# Mutating a nanobody against a HicB-like antitoxin

The target was a bacterial HicB-like antitoxin domain-containing protein, from a toxin-antitoxin system: MERTYIGLIHKEPNSDYGVSFPDFPGCITAGDTLERARTMAAEALAIHIEGMASSGLEIPKPSSADAVVAHPDACDAIALVVVKALPEYAELQESP

The starting binder was a 112-residue nanobody (VHH): EVQLVESGGGLVQAGGSLRLSCVASGITLSDRFLAWYRQPPGNERDWVATIGGGWTFYADSVKGRFTVSRDNAKNTLYLQMNSLEPEDTATYYCWDQFLSIWGQGTLVTVSS

Structure prediction before any mutation:
């Protein structure tokens, strides 16, 4: 069954668009544009999940939107990215 | 052959400081996402800190005490660890996310 994880996007004047995933400590990436950051988030999540699975680690269940918003890092986020985890574990979910 | 080699570990008293180094060969560390992980005795590896894209990120347990940095001229990643606590005892690894490679690790033991 498809799982959907939420990433937090941050930006400072002298940084790329940074992405972190509350459900995956250490799954962090960035892009030099918002669009690139969303693409990199999907790739980074897929690589992170593949590494956990190959090491026999359990993949966390997605946090609810409420839990993500309550996360300390969310207060500085400028945007969210929603990433689907299918058998291939990395499909960026587009929202209307 | 790409290699990451950690050093700087040792025995330190609680409240003390250490600086860990990770020297890379076979790749240039600039513009990469690089991380420190640690594995406490008998436990799984835990993420500690990441540097990349003009950002530094830290696990909650080390915020304010640890600082990740890199020196591109020396092709070296650093972890400055201050106010060390016994629960910081672990083998520390550097890691390149894109290539999915690990160093051999350096042991840090914090005594009370």

Numbering runs sequentially along each chain, without an antibody scheme. Nothing here was measured in the laboratory; all structures and effects on binding are computational predictions.

The site lay across the target's strands at His10, Tyr17 to Ser20 and Ile28 to Ala30, plus neighbouring loops, one carrying the acidic Glu12 and Asp16. The nanobody's Phe33 (CDR1), Trp47 (framework), Thr50 and Phe57 (both CDR2) gathered around the target's Ile28, whose backbone hydrogen-bonded to the nanobody's Gln97 (CDR3). CDR2 also met the acidic loop through Gly53 and Trp55, while framework Lys63 formed a salt bridge with the target's helical Asp73.

Each variant was compared with the parent, meaning the best design up to that point. Mutated positions always belong to the nanobody.

## G53H + F57W

In CDR2, Gly53 made a backbone-to-backbone hydrogen bond with the target's Asp16, and Phe57 rested on its Ile28. Enlarging both lowered predicted affinity. No reliable binding pose emerged, and neither mutation could be blamed individually.

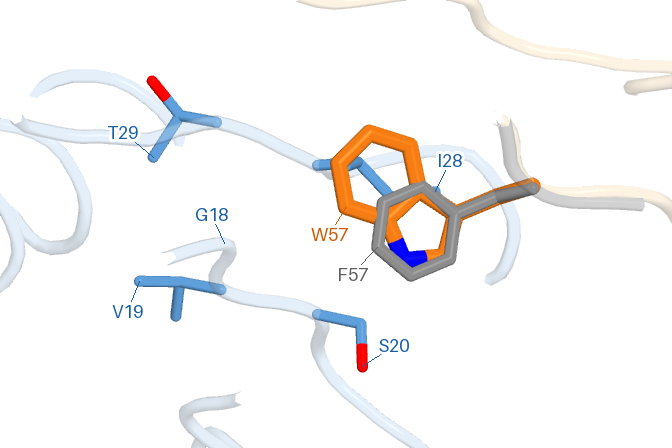
F57W near the target's Gly18, Ser20 and Ile28, with the old side chain in gray, the new one in orange and target residues in blue. Dashes in these pictures mark polar contacts in a single prediction; a bond that most other predictions lack is treated as absent in the text.

## W55Y

Trp55 in CDR2 covered the target's His10, Lys11, Glu12, Ser15 and Gly18, and hydrogen-bonded to Ser15 and the Asp16 backbone. With tyrosine there, predicted affinity fell sharply. The complex could not be modelled with confidence, but the new hydroxyl may have been pushed against the target without a suitable partner.

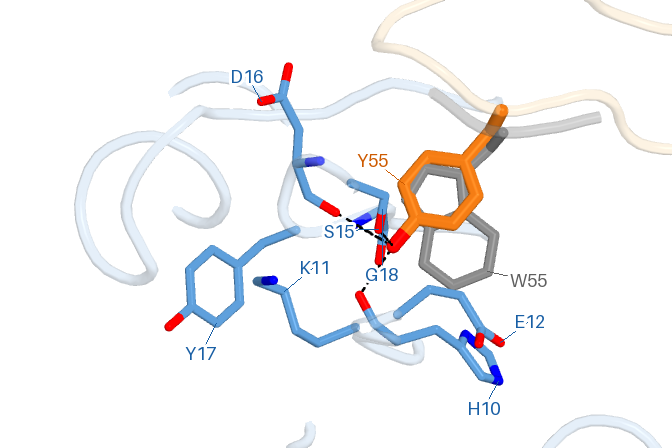
W55Y beside the target's His10, Glu12, Ser15 and Asp16.

## F33L + F57Y

Phe33 lay along the target's Ile28, Thr29 and Ala30, with Phe57 sharing Ile28. Trimming the first ring to leucine and adding a hydroxyl to the second brought a large fall in predicted affinity. The pose was uncertain, leaving no contacts to show which change mattered.

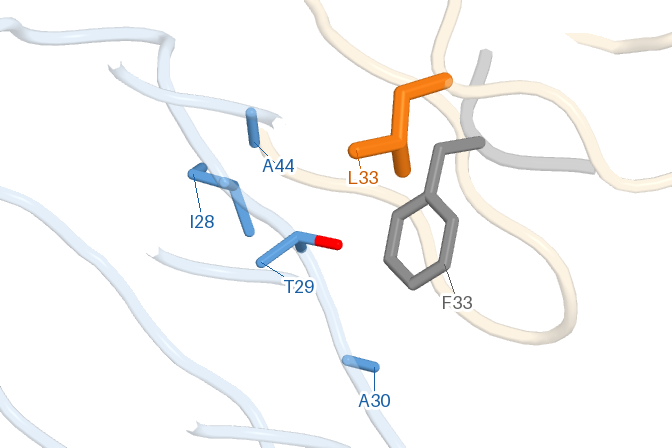
F33L beside the target's Ile28, Thr29 and Ala30.

## W55F + F57G

This variant shrank both Trp55, on the target's His10 to Gly18 stretch, and Phe57, on its Ile28. Predicted affinity fell, and no dependable pose was found. Glycine removes a packing side chain and loosens the backbone, a plausible cost, though it was not tested alone.

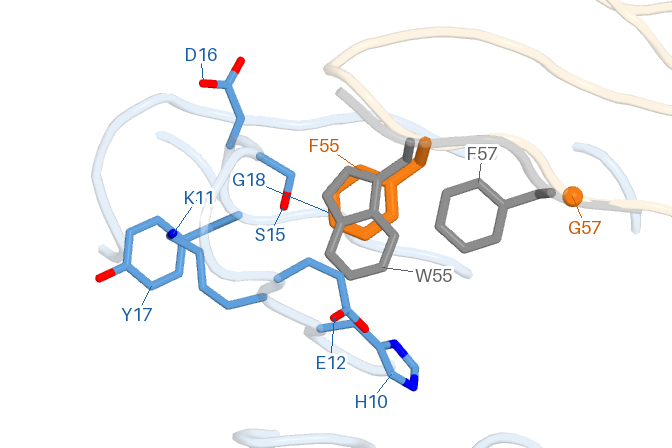
W55F, from W55F + F57G, near the target's His10, Glu12 and Ser15.

## F33R

Arginine replaced the CDR1 ring that lay on the target's Ile28 to Ala30. The result was a steep drop in predicted affinity, with no trustworthy pose. That largely nonpolar strand probably offered little to compensate for burying a charge.

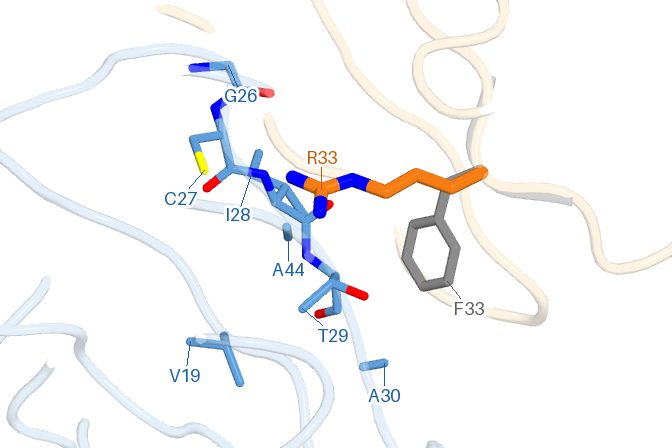
F33R, overlaid on the parent's pose, near the target's Ile28, Thr29 and Ala30.

## W55N + Q97L

Trp55 packed around the target's His10 and Ser15, while Gln97 bonded to the backbone of its Ile28. After both were replaced, predicted affinity fell a long way and the binding mode was unresolved. Asparagine offers little nonpolar surface and leucine's side chain cannot hydrogen-bond, so either could have contributed.

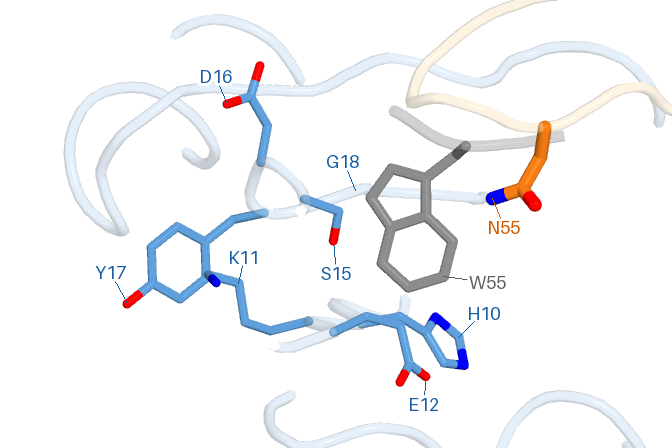
W55N beside the target's His10, Glu12, Ser15 and Asp16.

## W55F

Here phenylalanine alone replaced Trp55, with its broad packing and its hydrogen bonds to the target's Ser15 and Asp16. Predicted affinity was essentially unchanged, and the parent was kept. Phe55 touched the same target residues from His10 to Gly18 but lost the hydrogen bonds, suggesting that nonpolar packing mattered more. This also pointed to the hydroxyl as the problem in W55Y, and to F57G in the earlier pair.

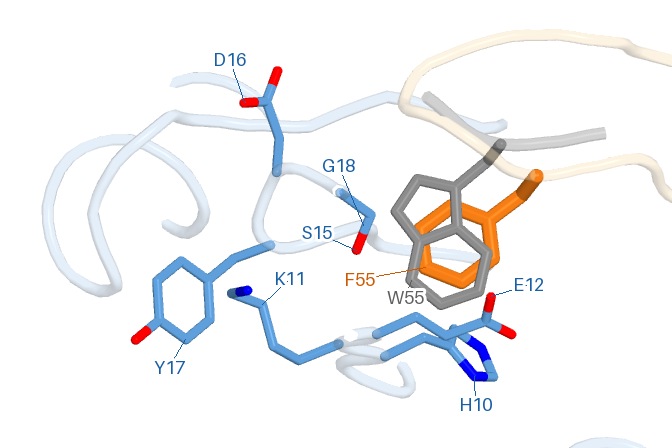
W55F against the target's His10, Lys11, Glu12, Ser15 and Gly18.

## F33L + W55L

Leucines replaced Phe33, on the target's Ile28 to Ala30, and Trp55, on its His10 to Gly18 stretch. Predicted affinity rose, and this variant became the parent. Leu33 touched only the target's Thr29, and Leu55 its His10, Glu12 and Ser15. The reduced contacts did not explain the gain. Smaller hydrophobic side chains may have seated more comfortably, but the credit belonged to the pair.

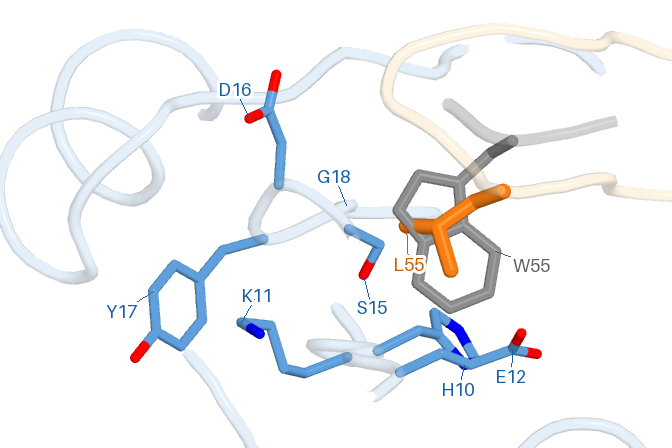
W55L beside the target's His10, Glu12 and Ser15.

## L55K

Leu55, against the target's His10, Glu12 and Ser15, was changed to lysine. Predicted affinity plunged, and no convincing pose remained. Despite the nearby acidic residues, this spot seemed to need nonpolar cover more than a positive charge.

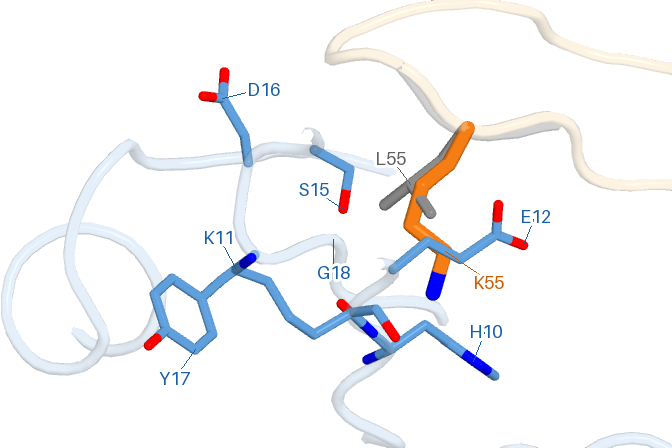
L55K, overlaid on the parent's pose, near the target's His10, Glu12 and Ser15.

## G54N

Gly54 in CDR2 only grazed the target's Glu12 and Ser15. Substituting asparagine caused a large fall in predicted affinity and left the pose in doubt. Glycine can adopt backbone angles and fit spaces that other residues find difficult, and this turn may have depended on that.

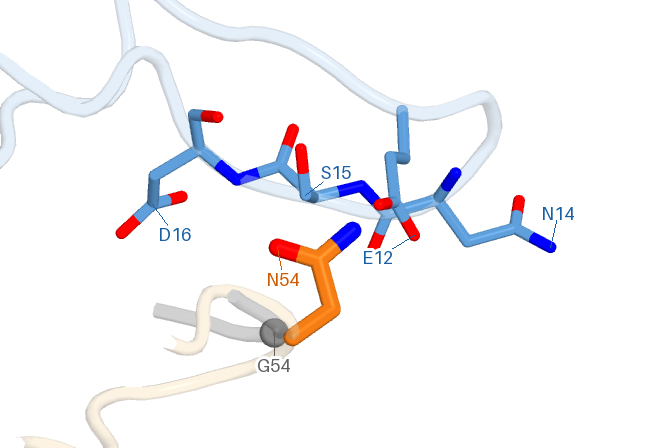
G54N, overlaid on the parent's pose, near the target's Glu12 and Ser15.

## G53R

Gly53, held to the target's Asp16 through its backbone, was replaced by arginine. Predicted affinity rose, making this the new parent. Arg53 kept the backbone bond, added a salt bridge with Asp16, packed against the target's Ser15 and Asp16, and hydrogen-bonded to the backbone of its Asn14 and Ser15. A long, positive hydrogen-bond donor appeared well matched to this acidic loop.

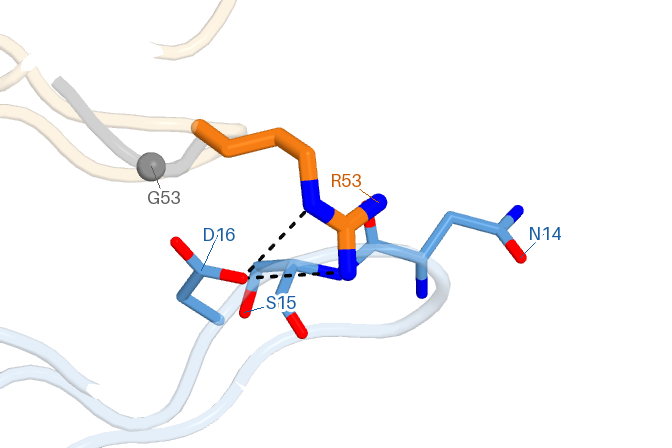
G53R beside the target's Asn14, Ser15 and Asp16.

## L33F + R53V

Leu33, now touching the target's Thr29 and Ala30, reverted to phenylalanine, while valine replaced Arg53 on its Asn14 to Asp16 loop. Predicted affinity fell heavily, with no credible pose. Valine could supply none of arginine's polar side-chain contacts, a likely cost, although the restored ring may also have contributed.

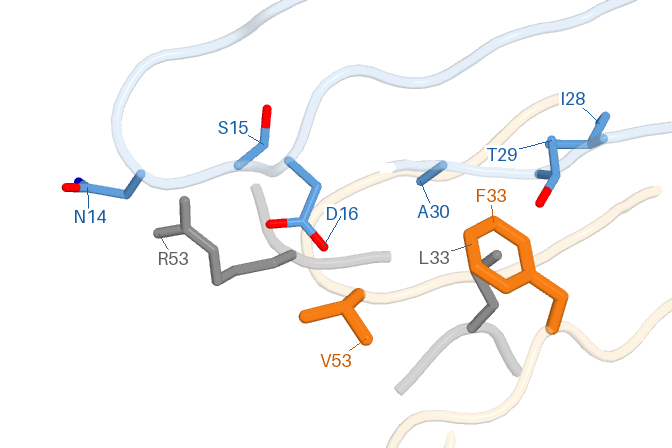
L33F + R53V with the target's Asn14 to Asp16 and Ile28 to Ala30.

## L33I

Leu33, on the target's Thr29 and Ala30, was exchanged for its isomer. Predicted affinity went down. Ile33 touched the same residues, but Arg53 lost its bond to the target's Ser15 backbone and Phe57 lost contact with its Ser20. Branching closer to the backbone may have shifted how the nanobody sat.

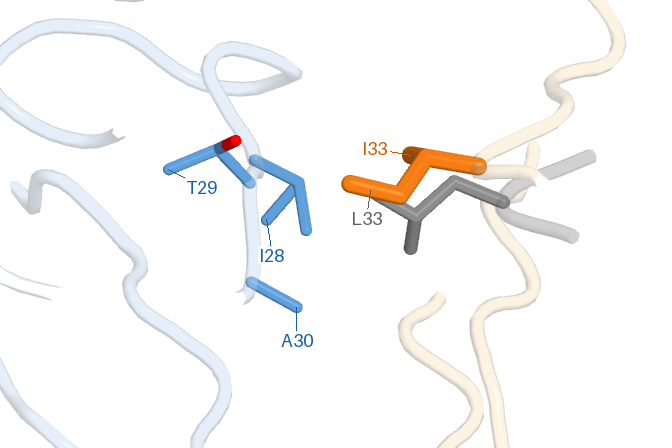
L33I beside the target's Ile28, Thr29 and Ala30.

## L55F

Phenylalanine was tried in place of Leu55, which contacted the target's His10, Glu12 and Ser15. Predicted affinity declined. The ring left those residues for the target's Gly18 and Ala30. Phenylalanine had matched tryptophan in the starting design, but alongside Leu33 and Arg53 it apparently fitted less well than leucine.

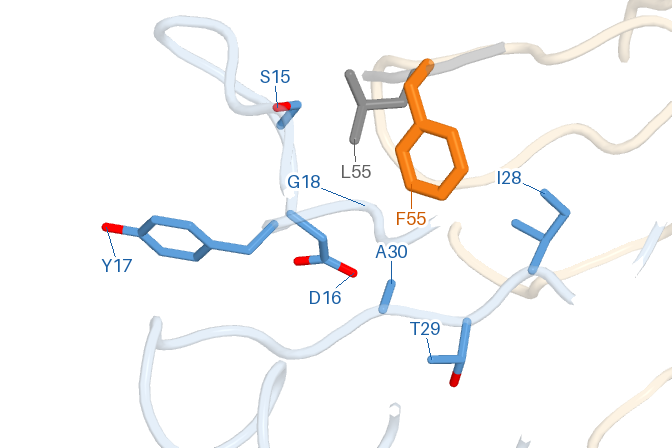
L55F near the target's Ser15, Gly18 and Ala30.

## F57W

In this parent, Phe57 touched the target's His10, Ser20 and Ile28. Tryptophan raised predicted affinity and was carried forward. Trp57 lay on the target's Gly18 and Ile28, and its broader ring may have filled the space left by that glycine's lack of a side chain. The earlier fall with G53H + F57W could therefore have reflected the histidine or the different surrounding residues.

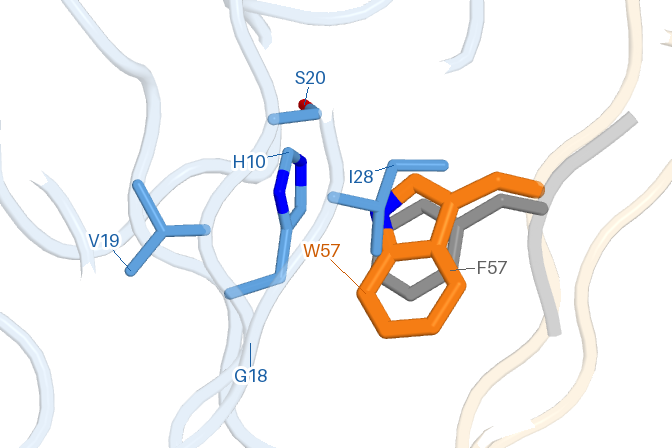
F57W near the target's His10, Gly18, Ser20 and Ile28.

## L55K with Arg53 and Trp57

Lysine again replaced Leu55, which still packed against the target's His10, Glu12 and Ser15. Once more, predicted affinity fell sharply. Lys55 touched only His10 and made no salt bridge, while Arg53 lost its bond to the target's Ser15 backbone. The charge seemed to cost packing without finding a partner.

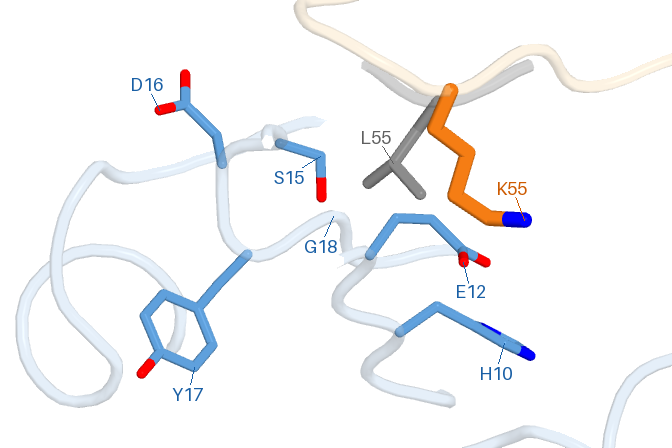
L55K near the target's His10, Glu12 and Ser15.

## T50D

Thr50 in CDR2, which packed against the target's Ile28, became aspartate. A large fall in predicted affinity followed, and the complex could not be placed reliably. A carboxylate would probably shed water beside that hydrophobic side chain and gain nothing in return.

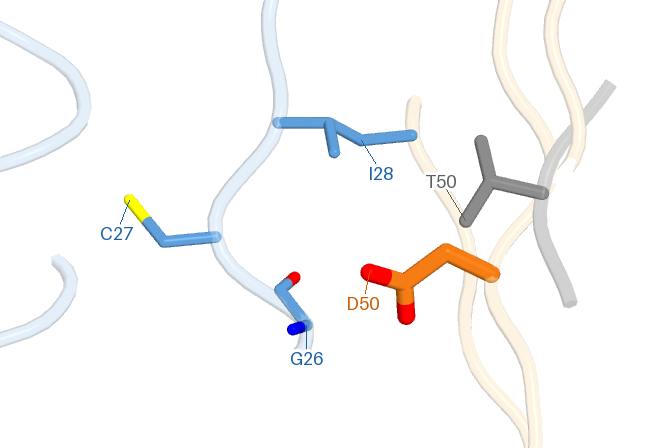
T50D beside the target's Gly26, Cys27 and Ile28.

## R53E

This mutation reversed the charge of Arg53, which bridged to the target's Asp16 and bonded to its Asn14 and Ser15 backbone. Predicted affinity fell. Glu53 retained packing and the backbone bond with Asp16 but lost the other interactions, and probably repelled the aspartate as well.

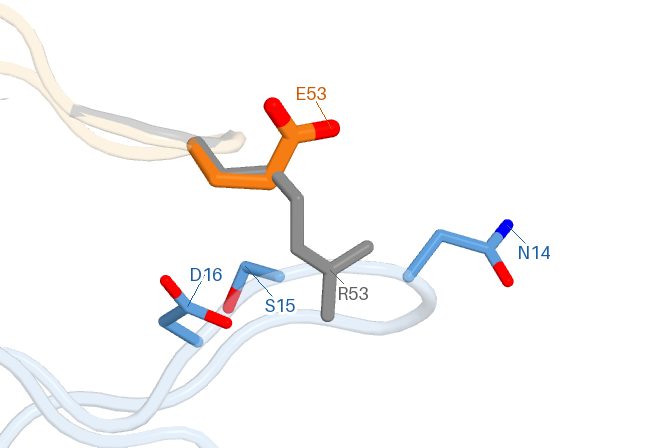
R53E beside the target's Asn14, Ser15 and Asp16.

## G54Y

Tyrosine replaced Gly54, which was in light contact with the target's Glu12 and Ser15. Predicted affinity dropped steeply. Tyr54 merely brushed Ser15, while neighbouring Arg53 lost its hydrogen bonds to the backbone of the target's Ser15 and Asp16. As with asparagine, a side chain here seemed to distort the turn.

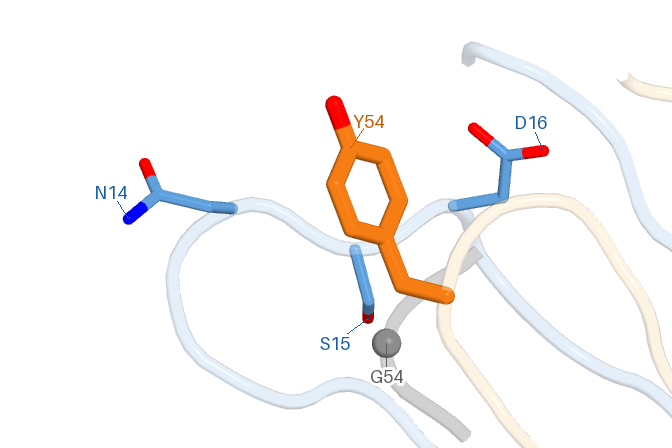
G54Y near the target's Asn14, Ser15 and Asp16.

## The final design

The best design carried F33L + G53R + W55L + F57W: EVQLVESGGGLVQAGGSLRLSCVASGITLSDRLLAWYRQPPGNERDWVATIGRGLTWYADSVKGRFTVSRDNAKNTLYLQMNSLEPEDTATYYCWDQFLSIWGQGTLVTVSS

Its predicted affinity was far above that of the starting nanobody, and its interface was modelled with confidence.

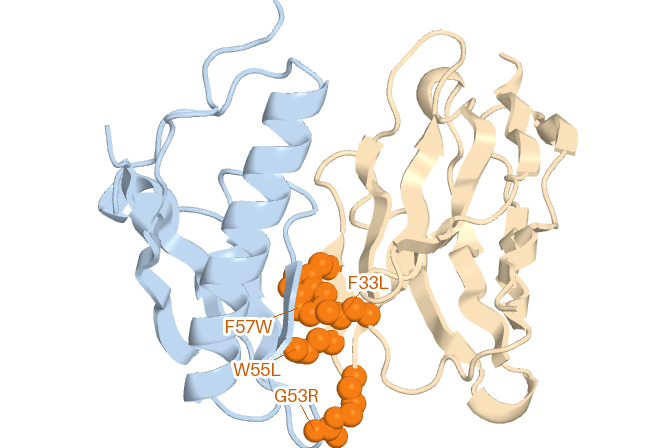
The final complex, with the target in pale blue, the nanobody in pale orange and side chains that differ from the start as orange spheres.

## What this target wants from a binder

The predictions favored hydrophobic cover over the target's strands. Nanobody Trp57 lay on the target's Gly18 and Ile28, with Trp47 and Thr50 also against Ile28. Leucine suited position 33, on the target's Thr29 and Ala30, and position 55, on its His10, Glu12 and Ser15, although the two were introduced together.

Positive charge was favored at position 53, where arginine engaged both the side chain of the target's Asp16 and the adjacent loop backbone, with glycine kept at 54. The nanobody's Lys63 and Gln97 retained their bonds to the target's Asp73 and Ile28 backbone, though neither was tested alone.

The changes to avoid, on these predictions, were charges at the packing positions 33, 50 and 55, isoleucine at 33, tyrosine at 55, an acid at 53, and probably any side chain at 54.